Editing a nanobody against intraflagellar transport protein 80

The target is a segment of intraflagellar transport protein 80 homolog, part of the machinery that moves cargo along cilia. The binder is a 122-residue nanobody.

Target sequence: MLRSTLAQQGTPVYSVAWGPDSEKVLYTSGKQLIIKPLQPNAKVLQWKAHDGVILKVDWNSVNDLILSAGEDCKYKVWDSYGRLLYSSQPHEYPVTSVAWALDGELFAVGS

Starting binder: QVQLQESGGGLVQAGGSLRLSCAASGTDFSSATAGWYRQAPGKERELVAGITGTGRTNYADSVKGRFTISRDNAKNTVYLQMNSLKPEDTAVYYCAVKVFIGGSPNPFSTYWGQGTQVTVSS

Structure prediction before any mutation:
């Protein structure tokens, strides 16, 4: 089996997540989130999501929502079009971990 | 106040069609997940069809190919087009909308309509 090589520039990718049906990949690039479809020549969605380096993402297949978290001490929730649904109050420390429950009904965050 | 109002139910002969509507008020549902559920007498409520805020759909196997869920975000309305209806589709149909309200531990709030009766005669 072959791993996919998704980030080719000098900016580190700190976190990746598959979208529903494994059709798209979400990954971090500094303060930005990138959604790249696997289909060749399909349009890439990219937007500034945080005011600090993004450390973790998760994309739940049931609710089709994206969690992101990073060095701006916040977690955020987005839809798969990159629309912001929720931005947390700042935590005391960077938010380093986020995860959806498998059924998409709950999530957890950690610093 | 979030309120959901279903309409479009009724009596129809087998093979016929109905279109259910669910009009939402009291919040912007454009990013919310919506769905149609049904409950026949003596049975548990079951998911019929769901649609995410970005338009991804899912269907119960028993209705796949016959029912189509859609949404019109400008009208805050979710639709269920029901074709090739069968007597076993007879049930009360409920609209539900799941809204991300933020926070923890319960980051979603689910709102339900009052239900609309669908009766399919043979």
């Amino acid at each position: 089996m072959l791993r996919s090589t998704l980030a080719q520039q000098g900016t580190p990718v700190y976190s990746v997540a598959w979208g529903p049906d494994s059709e798209k990949v979400l990954y971090t690039s500094g303060k930005q989130l990138i959604i790249k479809p696997l289909q060749p020549n399909a349009k890439v969605l990219q937007w500034k999501a945080h005011d600090g380096v993004i450390l973790k993402v998760d994309w739940n297949s049931v609710n089709d929502l994206i969690l992101s978290a990073g060095e701006d001490c916040k977690y955020k929730v987005w839809d798969s079009y990159g629309r912001l649904l929720y931005s947390s109050q700042p935590h005391e420390y960077p938010v380093t971990s986020v995860a959806w429950a498998l059924d998409g009904e709950l999530f957890a965050v950690g610093s | 106040q979030v309120q959901l109002q279903e309409s479009g139910g009724g009596l129809v002969q087998a093979g016929g069609s109905l279109r259910l509507s669910c009009a939402a008020s009291g919040t912007d549902f454009s990013s919310a997940t919506a769905g149609w559920y049904r409950q026949a007498p003596g049975k548990e409520r079951e998911l019929v069809a769901g649609i995410t805020g970005t338009g991804r759909t899912n269907y119960a196997d028993s209705v796949k190919g016959r029912f189509t869920i859609s949404r019109d975000n400008a009208k805050n309305t979710v639709y269920l087009q029901m074709n090739s209806l069968k007597p076993e589709d007879t049930a009360v149909y409920y609209c539900a909308v799941k809204v991300f309200i933020g926070g923890s531990p319960n980051p979603f709030s689910t709102y339900w309509g009052q239900g609309t009766q669908v009766t399919v005669s043979s």

The site combines strands bearing hydrophobic residues, including the target's L65, V77, L85, Y86 and F107, with loops bearing charged ones, including its D79, R83 and E105. Numbering is sequential along each chain, with no antibody scheme applied.

All structures and binding effects here come from computer prediction, not laboratory measurement. Each step edits the binder and is compared with the template, the best design so far. Edits are carried forward only when a variant becomes the template.

Step 1 makes T54→V and R56→W in CDR2. T54 hydrogen-bonds to target D64, S80 and Y81, while R56 lies against target P20 and D64 and forms a salt bridge with D21. How does binding fare?

Prediction: Greatly impaired. The variant cannot be placed reliably on the target. Losing both a hydroxyl and a charge beside acidic residues may be responsible, but the two edits cannot be judged separately.

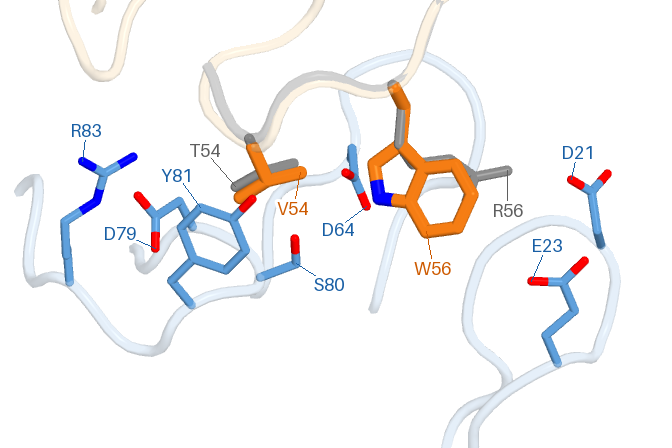
T54→V and R56→W, laid onto the earlier design's pose near target D21, D64 and Y81, with old side chains gray, new ones orange and target residues blue. In every panel, a dashed line is a polar contact in that particular model; the text goes by what most predictions agree on, which may be fewer bonds.

Step 2 makes I101→V in CDR3, where isoleucine only grazes target Y86. What is the effect on binding?

Prediction: None. Valine makes no consistent contact, so the methyl group removed probably contributed little.

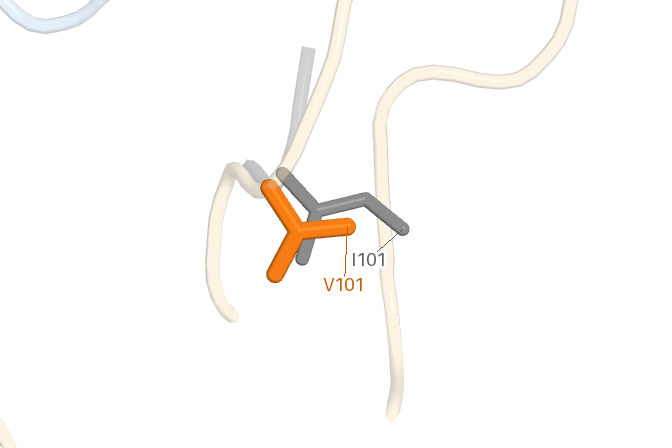
I101→V, with no target residue close enough to be drawn.

Step 3 makes G102→K in CDR3, where glycine brushes target Y86. Which direction does binding move?

Prediction: Nowhere; it stays about flat. Lysine touches Y86 just as lightly, and its flexible, charged chain can probably point into solvent.

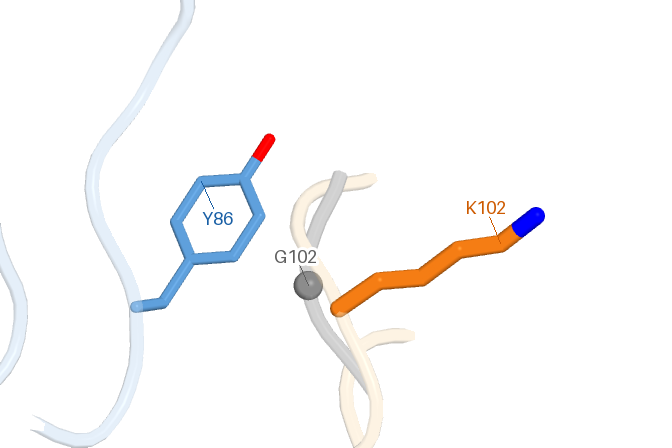
G102→K beside target Y86.

Step 4 makes S31→Q in CDR1, where serine rests on target L85. Would this compromise the binder's hold?

Prediction: Unlikely; the hold stays much the same. Glutamine still meets L85, while binder T52 loses its packing on target D64 and binder T54 its packing on target S80. The longer polar chain seems to offer no net advantage.

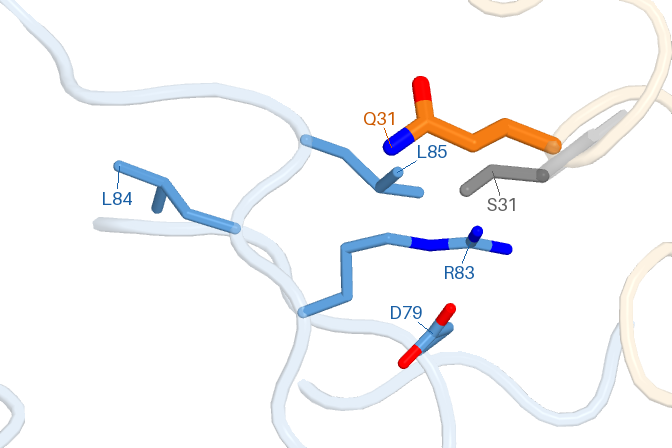
S31→Q near target D79, R83 and L85.

Step 5 makes G102→I, again replacing the glycine that brushes target Y86. Does this disrupt association?

Prediction: Yes, association is disrupted. No dependable pose emerges. Since lysine was tolerated, the trouble may be isoleucine's branching next to the backbone, which limits the shapes a loop can take.

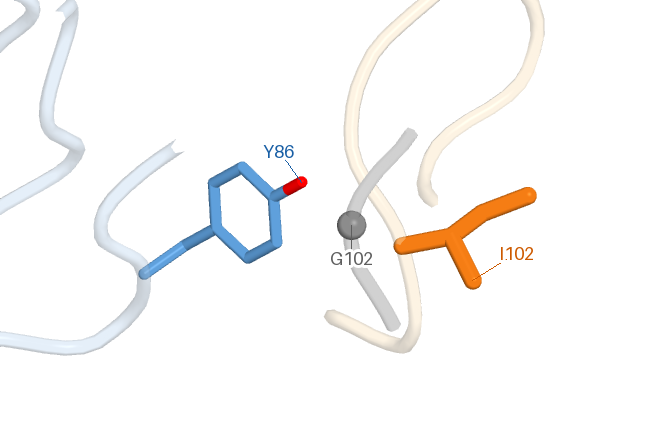
G102→I beside target Y86.

Step 6 makes R56→L in CDR2 and N106→R in CDR3. R56 contacts target P20 and D64 and pairs with D21, while N106 grazes target L106. What becomes of binding?

Prediction: It improves, and this variant becomes the template. L56 gives up the salt bridge but stays on P20, and R106 now packs against target L106. Binder T52 shifts from target D64 to N63, and binder T54 loses target S80. Leucine suits a nonpolar proline ring, and arginine's long stem can cover a leucine, but either edit could account for the gain.

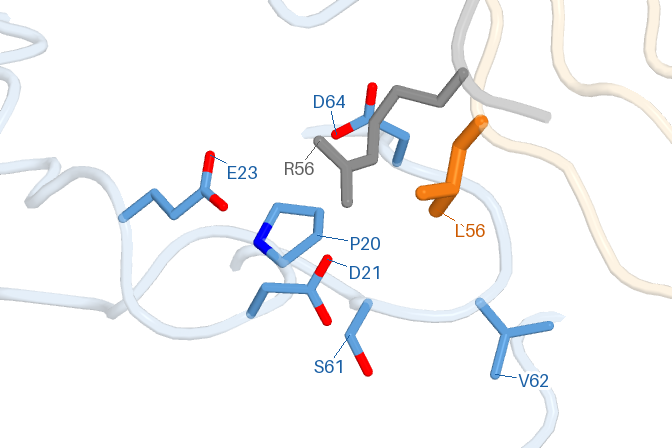
R56→L near target P20, D21 and D64.

Step 7 makes T54→F. The threonine hydrogen-bonds to target D64 and lies against Y81. What verdict describes the effect on binding?

Prediction: Decline, and a steep one. The binder has no convincing placement. Phenylalanine cannot supply the hydrogen bond to D64, and its ring is probably too big for this spot.

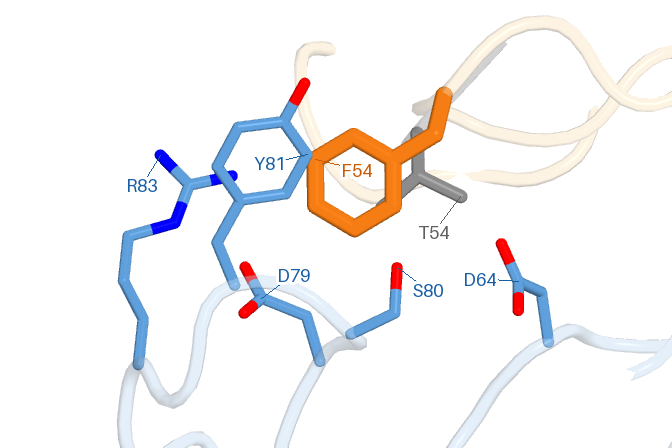
T54→F among target D64, D79, S80 and Y81.

Step 8 makes G102→I on the current template, where glycine still skims target Y86. Which way does binding go?

Prediction: Sharply downward. Again the pose is uncertain, suggesting that the edits at 56 and 106 do nothing to help CDR3 accommodate isoleucine.

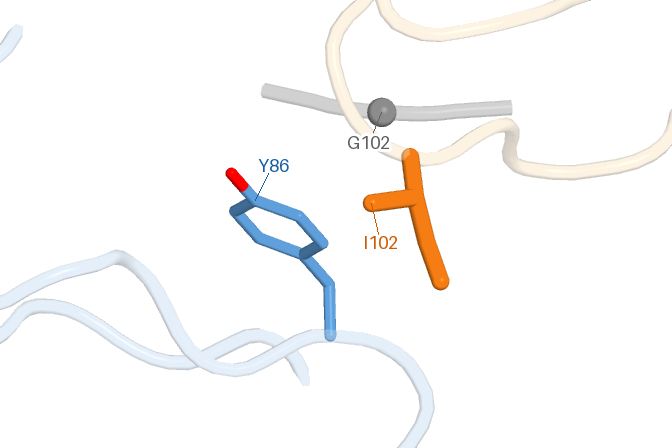
G102→I with target Y86 nearby.

Step 9 makes F108→K in CDR3. The phenylalanine nestles against target L65, W100 and E105. Is the hold likely to suffer?

Prediction: Yes, severely. No reliable complex is found. Lysine could in principle pair with E105, but it removes an aromatic ring from a largely hydrophobic patch, where a charge is probably costly to bury.

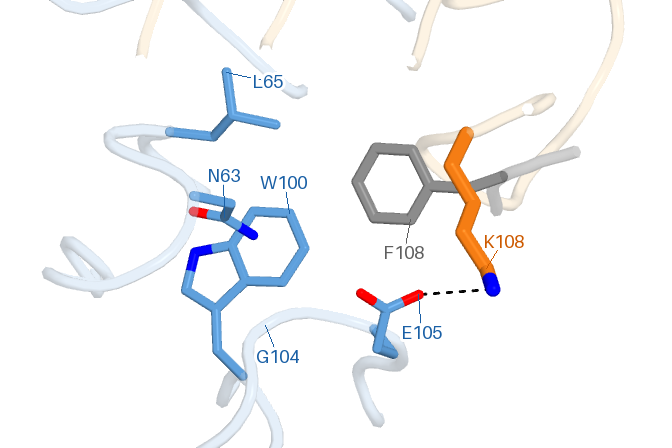
F108→K near target L65, W100 and E105.

Step 10 makes T52→R in CDR2, where threonine sits against target N63. Is association disrupted?

Prediction: Yes, strongly. The binder's position becomes uncertain. Although acidic target D64 is close, there may be too little room for so long a side chain.

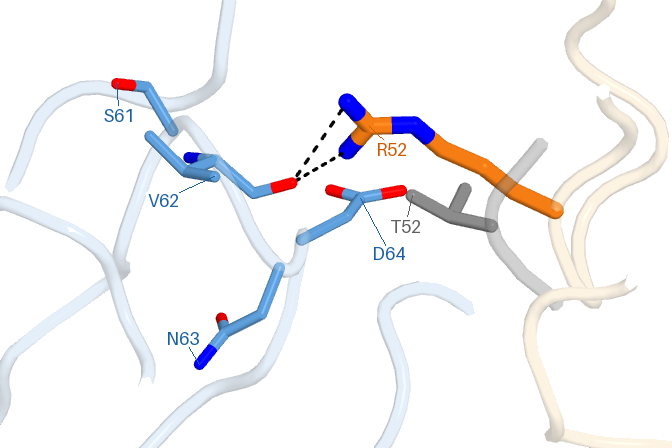
T52→R near target V62, N63 and D64.

Step 11 makes S31→T. In this template the serine only just reaches target L85. How does binding respond?

Prediction: It improves, and the edit joins the template. T31 packs against both R83 and L85 of the target, while binder K98 loses some packing on target E105 but keeps their salt bridge. Threonine's added methyl probably fills a small gap close to the backbone, which the longer glutamine may have fitted less well.

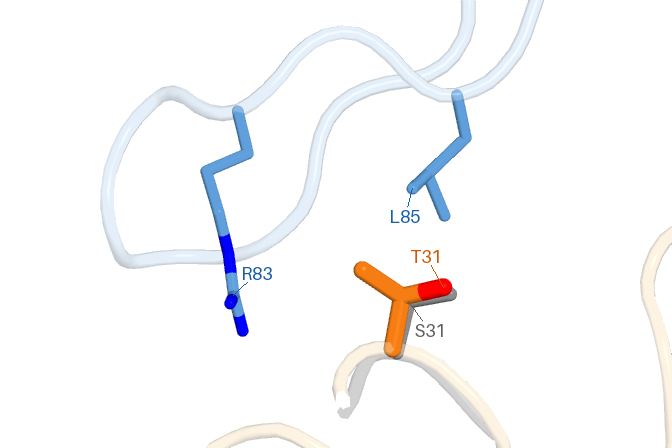
S31→T beside target R83 and L85.

Step 12 makes F100→I in CDR3. The ring lies on target V77 and Y86. What is the consequence for binding?

Prediction: Improvement, so the template takes this edit too. I100 keeps both contacts and adds target L85, and binder S104 now packs against target V109. A compact, branched side chain seems to fit this hydrophobic surface better than a flat ring.

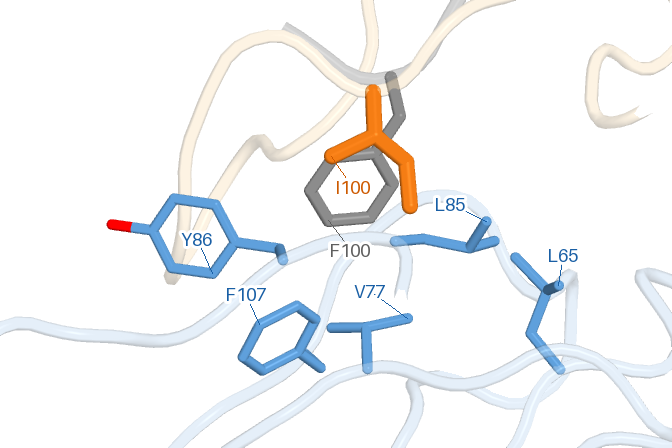
F100→I among target V77, L85, Y86 and F107.

Step 13 makes K98→R and G103→S, both in CDR3. K98 forms a salt bridge with target E105, and G103 lightly touches target Y75, Y86 and F107. In which direction does binding shift?

Prediction: Far downward. R98 keeps the salt bridge, but S103 grazes only Y75. Binder T52 loses target N63, and binder S104 loses target V109. Either a bulkier cation or the loss of glycine's flexibility could have unsettled the fit.

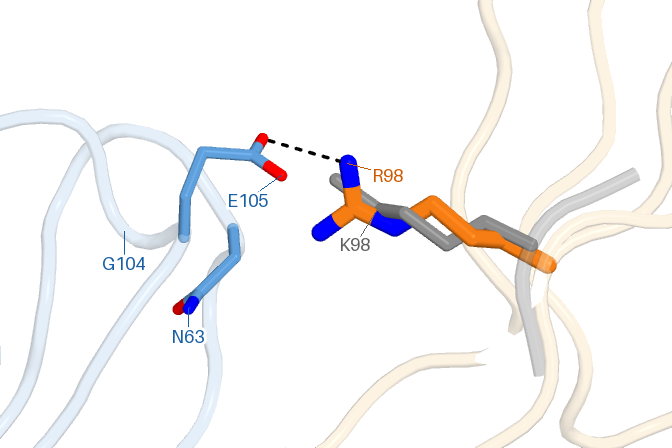
K98→R near target N63, G104 and E105.

Step 14 makes T54→Q. Here threonine hydrogen-bonds to target D64, packs against D79 and Y81, and has a backbone-mediated hydrogen bond with Y81. Would the edit loosen the hold?

Prediction: Yes, greatly. Q54 retains only the packing on Y81, and a new hydrogen bond from binder S30 to target R83 does not compensate. Polarity alone seems insufficient; the hydrogen-bonding group probably needs threonine's short reach.

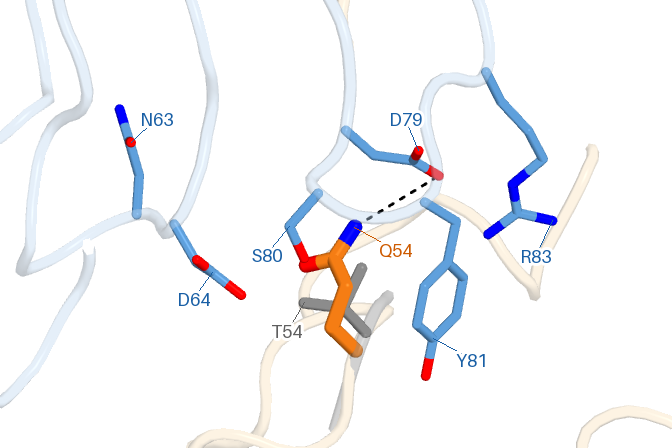
Target D64, D79 and Y81 around T54→Q.

Step 15 makes G102→I, now alongside T31 and I100. The glycine still has only a glancing contact with target Y86. Does association suffer?

Prediction: Yes, heavily. Isoleucine is placed this time, yet it too only grazes Y86. The contacts do not explain the drop, though loop strain remains plausible.

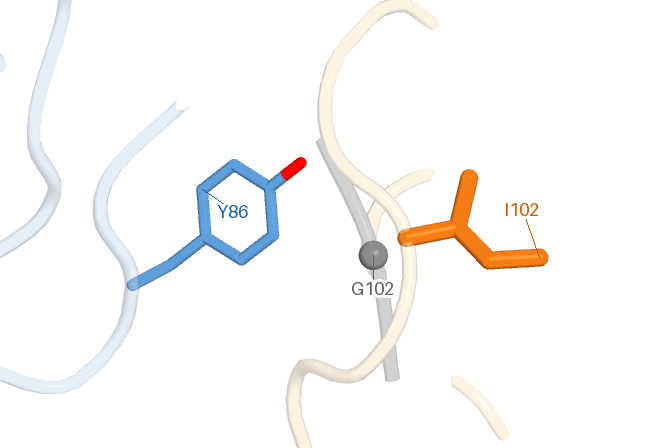
Target Y86 and the G102→I edit.

Step 16 makes T54→I and I100→P. T54 engages target D64, D79 and Y81, and I100 covers target V77, L85 and Y86. What is the outcome for binding?

Prediction: Greatly impaired, with no trustworthy pose. Isoleucine lacks the hydroxyl at 54, while proline shortens the side chain at 100 and constrains the backbone. Either could be enough.

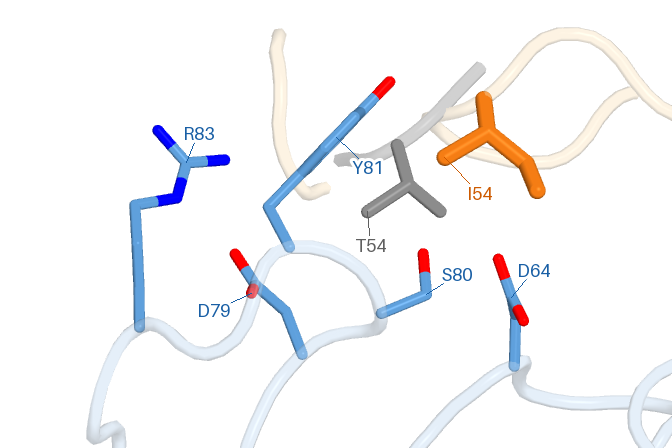
T54→I near target D64, D79 and Y81.

Step 17 makes G103→P, replacing a glycine that skims target Y75, Y86 and F107. Which verdict fits the effect on binding?

Prediction: Decline. P103 presses on Y86, but neighbouring binder S104 loses its hydrogen bond to the backbone of target F107. The rigid ring probably reshapes the loop at a cost that exceeds the packing gained.

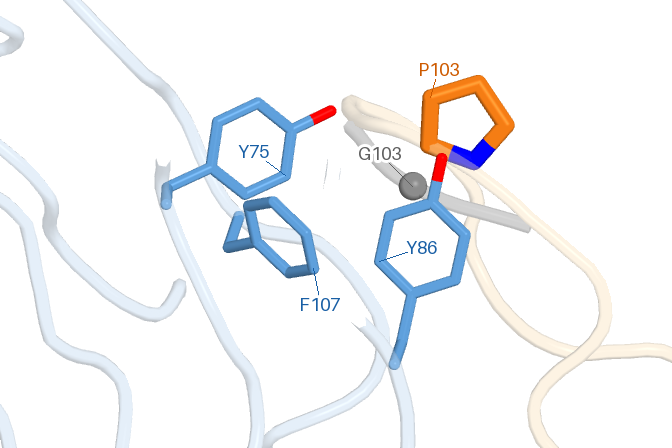
G103→P among target Y75, Y86 and F107.

Step 18 makes G102→R, at the glycine that brushes target Y86. Where does binding head?

Prediction: Nowhere much. Arginine makes the same faint contact. As with lysine, a long chain unbranched at its base is tolerated, which points to shape more than size as isoleucine's problem.

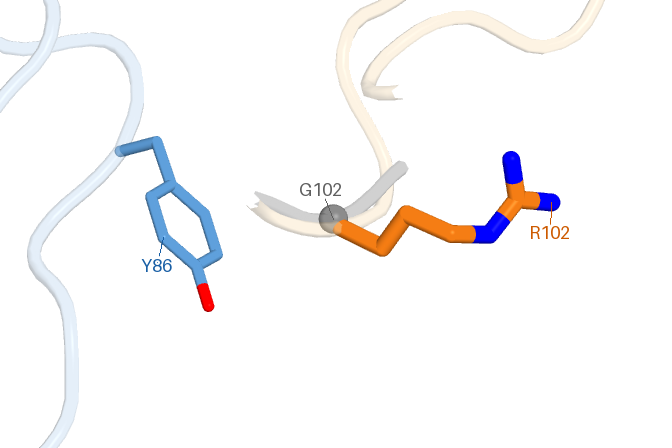
G102→R beside target Y86.

Step 19 makes S104→L in CDR3. The serine packs against target F107 and V109, hydrogen-bonds to the F107 backbone, and has a backbone-mediated hydrogen bond with target Y75. Would the hold be compromised?

Prediction: Yes, badly. Leucine packs against Y75, F107 and V109, but both hydrogen bonds vanish. Despite the hydrophobic neighbours, the small hydroxyl appears more valuable, probably because it pins the loop to the target's strand.

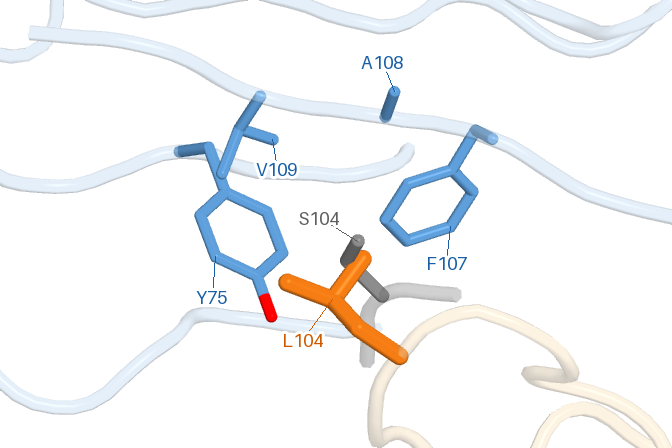
S104→L near target Y75, F107 and V109.

The best design overall is the template from step 12, carrying S31→T, R56→L, F100→I and N106→R. It is predicted to bind far better than the starting nanobody, and its interface is modelled with confidence.

Final binder: QVQLQESGGGLVQAGGSLRLSCAASGTDFSTATAGWYRQAPGKERELVAGITGTGLTNYADSVKGRFTISRDNAKNTVYLQMNSLKPEDTAVYYCAVKVIIGGSPRPFSTYWGQGTQVTVSS

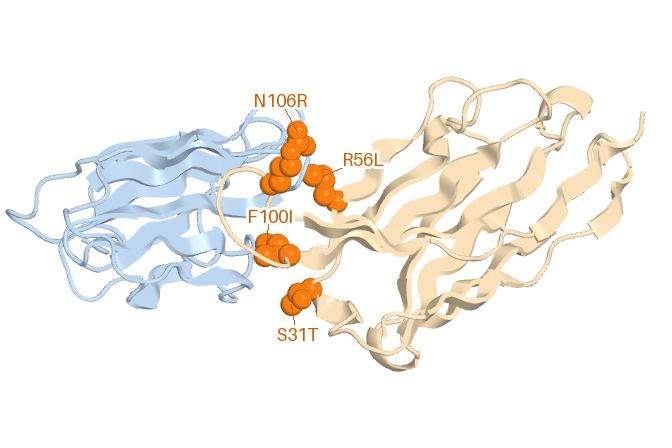
The final complex, with the target pale blue, the binder pale orange and the side chains that differ from the start as orange spheres.

What does this target want from a binder? The predictions favor closely fitted nonpolar contacts: binder T31 against target R83 and L85, branched binder I100 across target V77, L85 and Y86, and aromatic binder F108 against target L65 and W100. They also favor binder L56 on target P20 with binder R106 on target L106, though only as a pair.

Short hydroxyl side chains appear to anchor the interface, with binder T54 bonding to target D64 and binder S104 to the backbone of target F107. Next door, binder P105 shares a backbone hydrogen bond with that same residue. The favored design also keeps compact binder T52 against target N63, and binder K98 paired with target E105.

On the binder, the predictions argue against replacing T54, putting leucine at 104, placing long cations at 52 or 108, or restricting CDR3 with isoleucine at 102 or proline at 103. Valine at 101 and lysine or arginine at 102 are tolerated but bring no predicted gain.